# Mutating a minibinder against an Actinomadura SCP2 domain-containing protein

Target, an SCP2 domain-containing protein from Actinomadura (possibly one domain of it): MSAAVSDAHHLTGDLLDRAIVLLEADPQRDRWRSARIGLSETPGPDLLLVVDRGTVRRAGDGQDGADLKQIRIVGTADEWKPILAGLHGGLHRAWRYHLLRFEGDSVALLDLWKTIWRLGDALADAYRRN

Starting binder: SRSEREAKILSELYEETDPIFDEMDRELAKAGGDKEAREKILDKFDKKIEPVIEKYKRKLLEI

Every structure and binding outcome here was computed, not measured.

## Helix 1 and the target's aromatic residues

The first design made L10->S in binder helix 1, where leucine only grazed target S106. Against the starting baseline, the variant was predicted to bind more weakly. Serine made no lasting contact, and binder D22 lost its salt bridge to target R93. Serine's low helix propensity may have contributed.

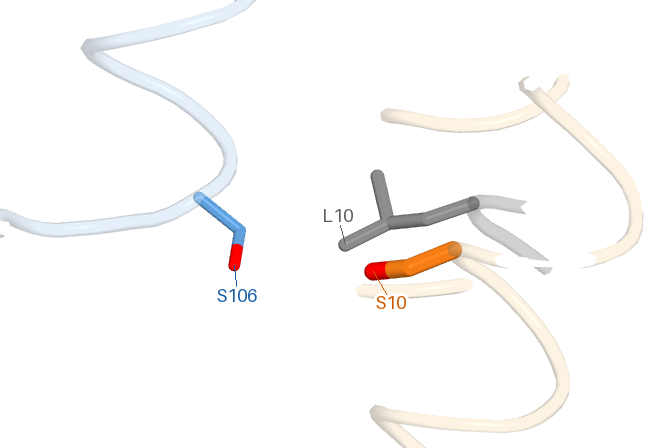
L10->S beside target S106, with the old side chain gray, the new one orange and the target blue. These views use one predicted model apiece and draw its polar contacts as dashes; the description keeps to bonds found in a majority of the models.

D18->E and D46->E lengthened two acids: D18 paired with target R96, while D46, on helix 2, touched W113 and paired with K114. Predicted binding was neither tighter nor looser. Both salt bridges survived, and the glutamates reached target Y97 and W117 respectively, but position 18 stopped packing against R96, perhaps cancelling any gain.

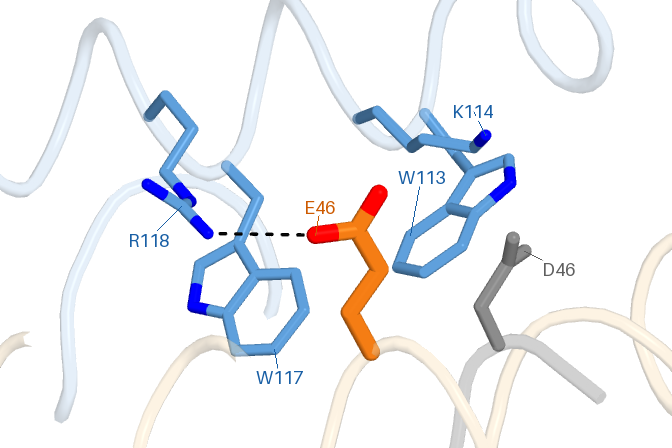
D46->E with target W113, K114, W117 and R118.

Y14->F and F21->W changed a tyrosine that skimmed target W95, R96 and H98, and a phenylalanine resting on H92 and W113. The design ranked higher in predicted binding and became the baseline. F14 settled against target W95 and R96, while W21 spanned H92, R93, W113 and W117. Fuller aromatic packing probably helped, though neither mutation was tested alone.

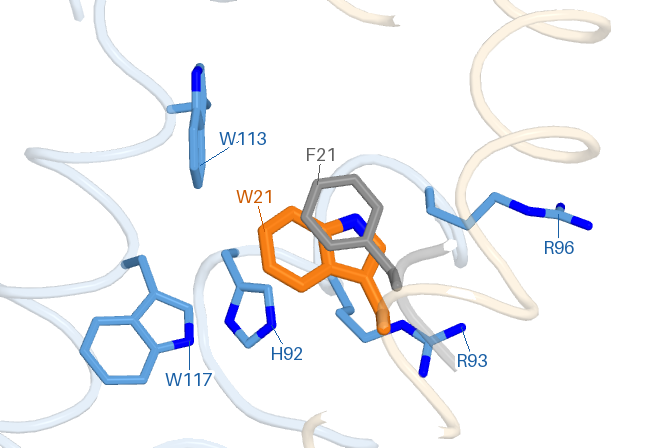
F21->W among target H92, R93, R96, W113 and W117.

R5->K altered a residue with no stable target contact, and D25->E one paired with target R93. Variant and baseline were expected to bind about equally. E25 kept the salt bridge and added target G89; with both charges conserved, little seemed to change.

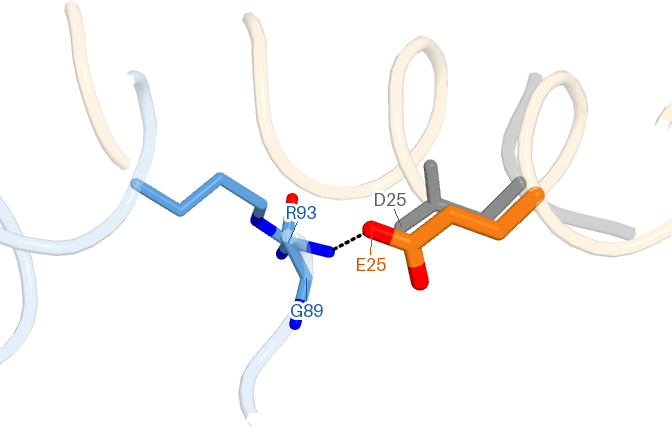
D25->E near target G89 and R93.

D18->Y and W21->L replaced the acid bridging target R93 and R96 and the tryptophan covering H92, R93, W113 and W117. They made the modelled binding far looser. Y18 lay against target R96 and Y97 without salt bridges, and L21 reached only H92. Lost charge pairing and lost packing could both have mattered.

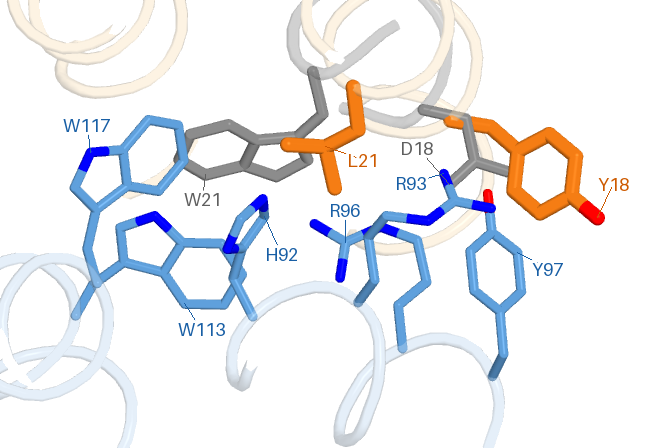
W21->L and D18->Y with target H92, R93, R96, Y97, W113 and W117.

## Around target W113, W117 and W95

On helix 2, L42->Y changed a contact with target W117, and D46->N one with W113 and K114. The design was predicted to rank alongside the baseline. Y42 added packing against target R118, possibly compensating for N46 losing the K114 salt bridge.

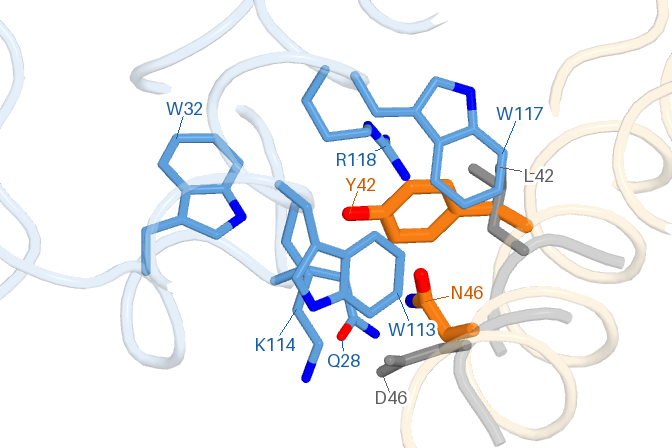
L42->Y and D46->N near target W113, K114, W117 and R118.

F14->E put an acid where the ring lay against target W95 and R96. Computed binding was weaker than the baseline's. E14 only brushed target R96 and H98, and binder L10 also came off W95. Despite the neighbouring arginine, this spot apparently needed nonpolar surface more than negative charge.

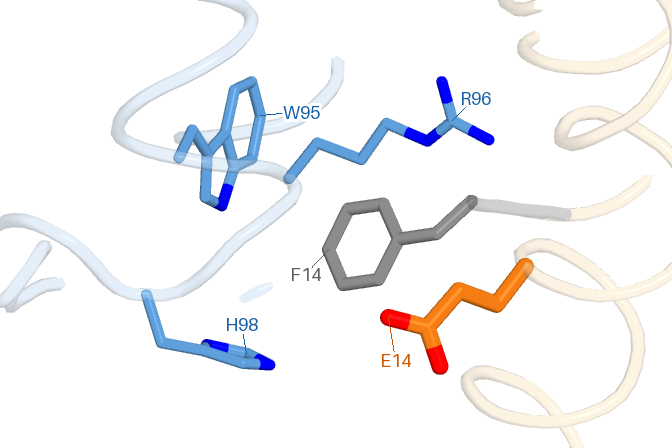
F14->E beside target W95, R96 and H98.

E15->L changed a residue without a steady target partner, and I49->A shortened one touching target W113. Expected affinity stayed about level. L15 grazed target R96, A49 lost contact, and binder D43 gained a salt bridge to target R31. The isoleucine contact seemed dispensable in this combination.

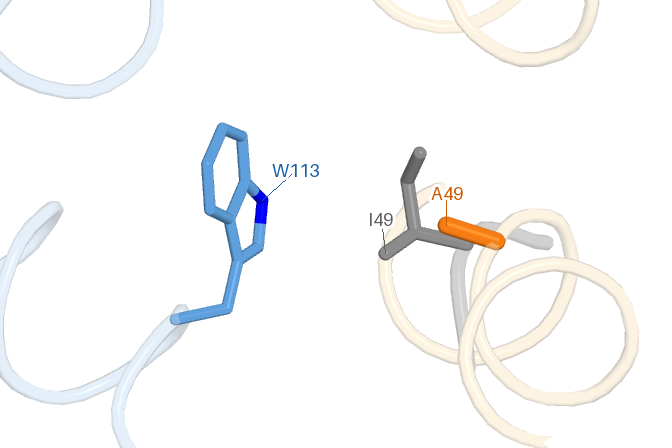
I49->A beside target W113.

D46->E returned alone, extending the aspartate that touched target W113 and paired with K114. The variant ranked above the baseline in predicted binding and was carried forward. E46 kept those contacts and reached target W117, while binder E50 gained W113. The extra methylene probably improved packing without sacrificing the charge pair. Its earlier neutral showing had included D18->E and lacked F14 and W21.

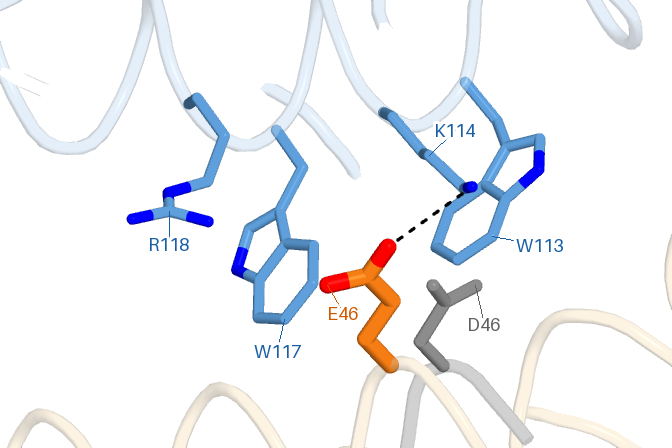
D46->E against target W113, K114, W117 and R118.

M24->F swapped a residue lying on target W117, while E46->D shortened the acid spanning W113, K114 and W117. This variant was predicted to bind more weakly than the baseline. F24 still touched target W117; D46 formed salt bridges with target R31 and K114 but lost its packing. That fitted a preference for glutamate, though F24 may have contributed.

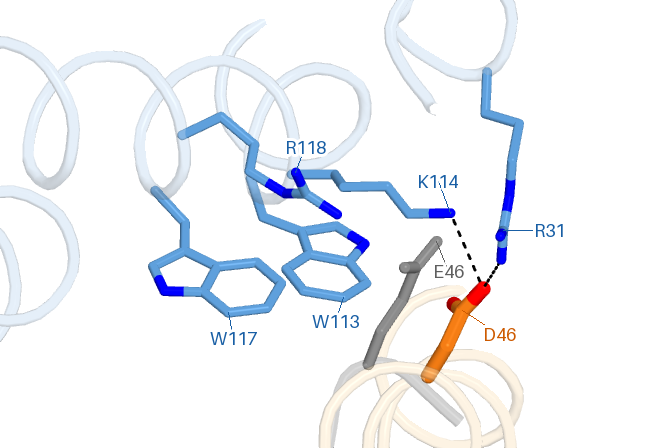
E46->D with target R31, W113, K114, W117 and R118.

## Binder positions 14 and 21, and the helix ends

L10->V and W21->F shrank the leucine on target W95 and the ring across H92, R93, W113 and W117. Modelled binding became much looser. V10 merely brushed target S106, and F21 retained only H92 and W113. Both side chains seemed too small to cover the same surface.

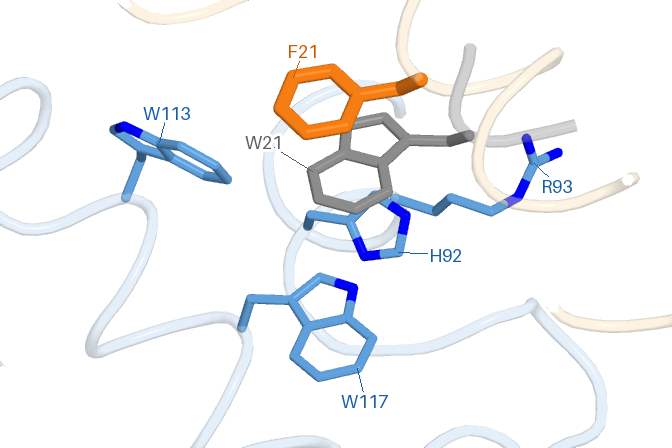
W21->F among target H92, R93, W113 and W117.

F14->I replaced the ring against target W95 and R96, and L42->Y the leucine on W117. The design ranked far below the baseline in predicted binding. I14 lost target W95, and binder D18, W21 and D25 all lost R93, although Y42 gained a hydrogen bond to target D121. Since L42->Y had appeared in a neutral design, I14 was the likelier cause.

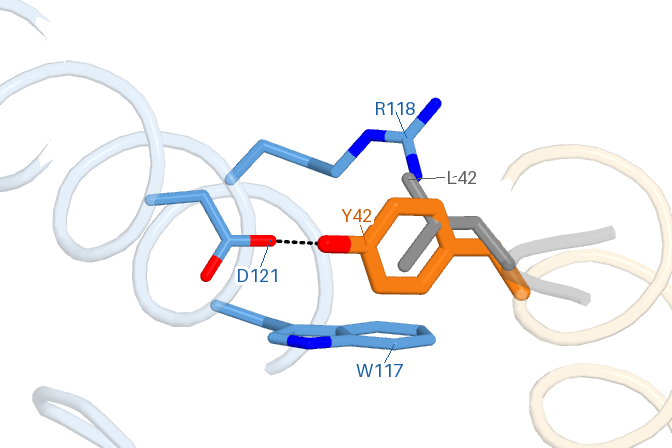
L42->Y near target W117, R118 and D121.

L13->A trimmed a contact with target L110, while W21->F again replaced the tryptophan on H92, R93, W113 and W117. Computed binding was weaker than the baseline's. A13 hardly reached target L110, and F21 gained R96 but lost R93 and W117, again suggesting that the larger ring fitted better.

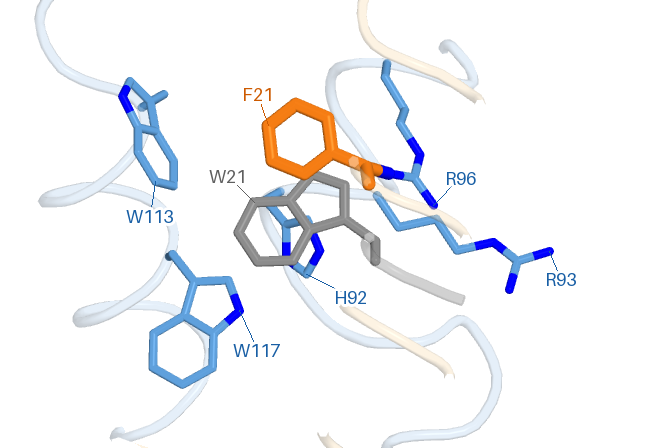
W21->F with target H92, R93, R96, W113 and W117.

Near the binder's termini, E6->V replaced a hydrogen-bond partner of target S106, and L60->M a leucine against S106, V107 and L110. The pair left predicted affinity about unchanged. M60 kept the same partners and V6 only skimmed target S106, so the hydrogen bond probably contributed little.

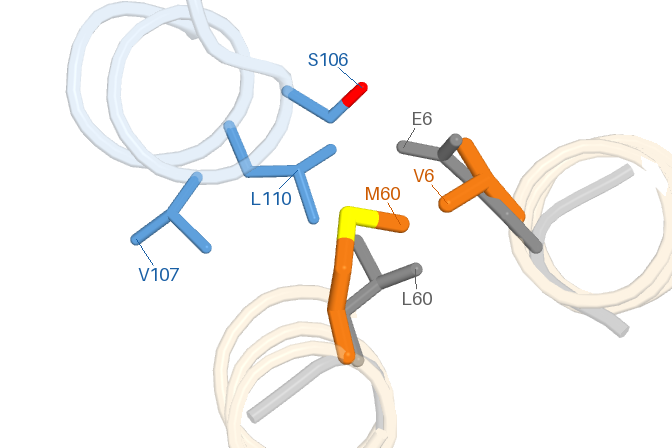
L60->M and E6->V beside target S106, V107 and L110.

F14->D and F45->M removed rings that respectively rested on target W95 and R96 and grazed W117. Expected binding fell far below the baseline. M45 remained marginal, but D14 held no contact, binder L10 left target W95, and binder D18 and W21 left R93. The resemblance to F14->E pointed to position 14.

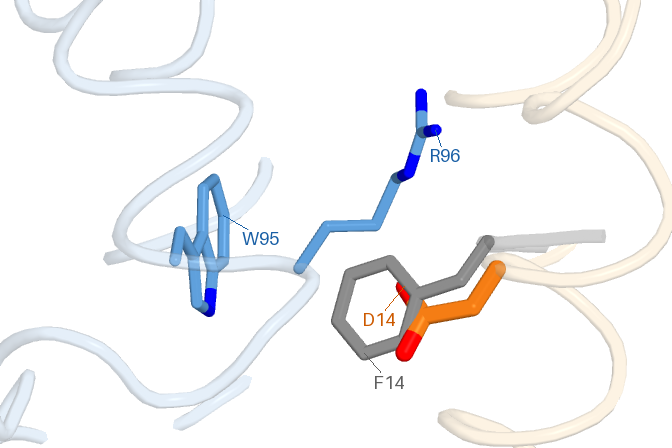
F14->D beside target W95 and R96.

W21->M replaced the ring over target H92, R93, W113 and W117; K57->I replaced a lysine that touched target V107, paired with D111 and sat near target R33. The variant was predicted to bind more weakly. M21 kept only target H92 and W113, while I57 lay against L110 and D111 without a salt bridge. Reduced coverage at position 21 was again a plausible cause.

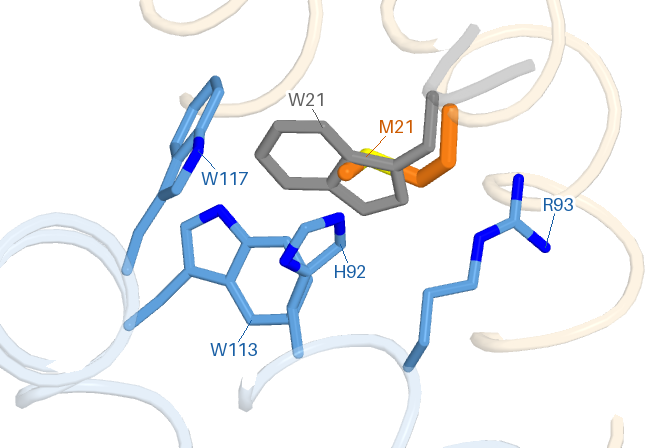
W21->M among target H92, R93, W113 and W117.

## Helix 2 along target D121, L110 and D111

L42->K changed the leucine on target W117, and D43->V an acid with no persistent target contact. Together they tightened predicted binding and became the baseline. K42 packed along target W117 and R118 and formed a salt bridge with D121, while V43 brushed target Q28 and R118. Lysine's hydrocarbon stem and charged tip plausibly suited this patch, but its effect was not separated from valine's.

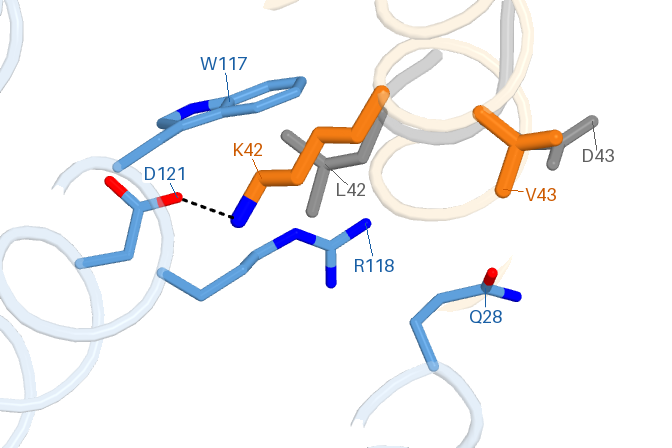
L42->K and D43->V with target Q28, W117, R118 and D121.

Y56->M exchanged a tyrosine in only light contact with target L110. The design ranked alongside the baseline in computed binding. M56 touched L110 just as lightly, consistent with a peripheral position.

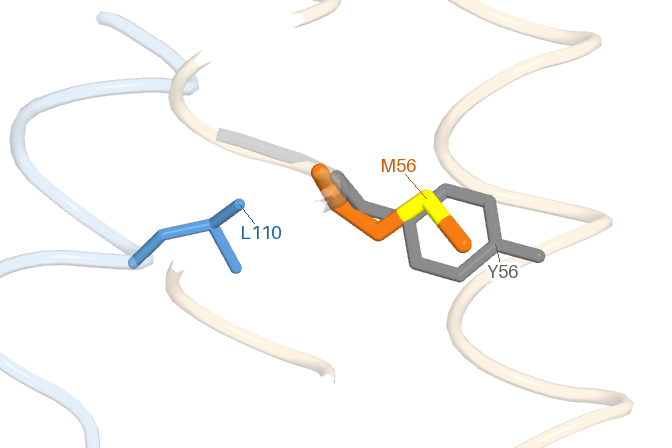
Y56->M beside target L110.

D22->N and K57->I neutralized residues paired with target R93 and D111 respectively. Variant and baseline were predicted to bind about the same. N22 hydrogen-bonded to target R93, and I57 rested on L110 and D111. These contacts, plus removal of a positive charge near target R33, may have offset the lost salt bridges. This also pointed to W21->M as the likelier liability in the earlier pairing.

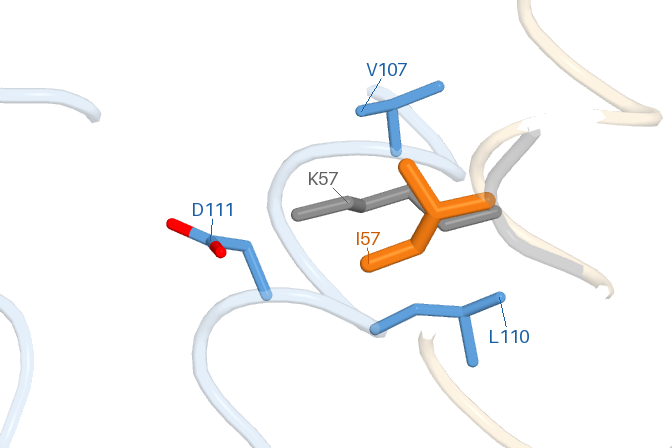
K57->I with target V107, L110 and D111.

## The whole interface

The best design carried Y14->F, F21->W, L42->K, D43->V and D46->E. It had a confidently modelled interface and was predicted to bind far better than the starting binder.

Its sequence: SRSEREAKILSELFEETDPIWDEMDRELAKAGGDKEAREKIKVKFEKKIEPVIEKYKRKLLEI

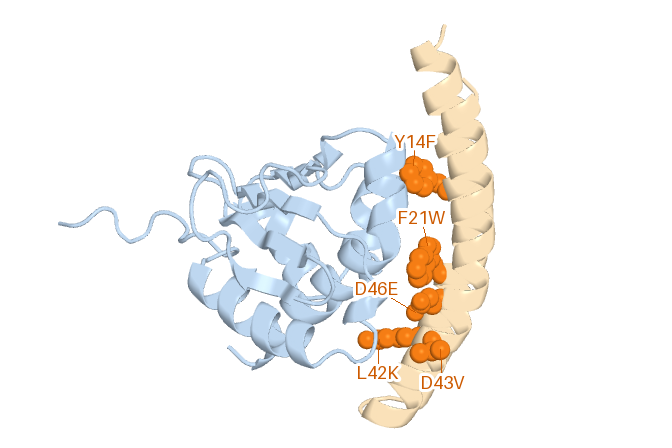
The final complex, with the target pale blue, the binder pale orange and side chains differing from the start as orange spheres.

The predictions favored two aromatic anchors on binder helix 1: phenylalanine at 14 against target W95 and R96, and tryptophan at 21 across H92, R93, W113 and W117. Around them, binder acids at 18, 22 and 25 paired with target R93, and D18 also with R96.

On helix 2, they favored long charged side chains that both pack and pair: glutamate at 46 for target W113, K114 and W117, and lysine at 42, introduced with valine at 43, for target W117, R118 and D121. Nonpolar binder residues at 13, 53, 60 and 61 covered the target's V107 and L110 patch.

The predictions argued against acids or isoleucine at binder position 14, smaller side chains at 21, and shortening L10, although much of that evidence came from paired mutations. Peripheral positions such as 5, 6, 15 and 56 tolerated the substitutions tried.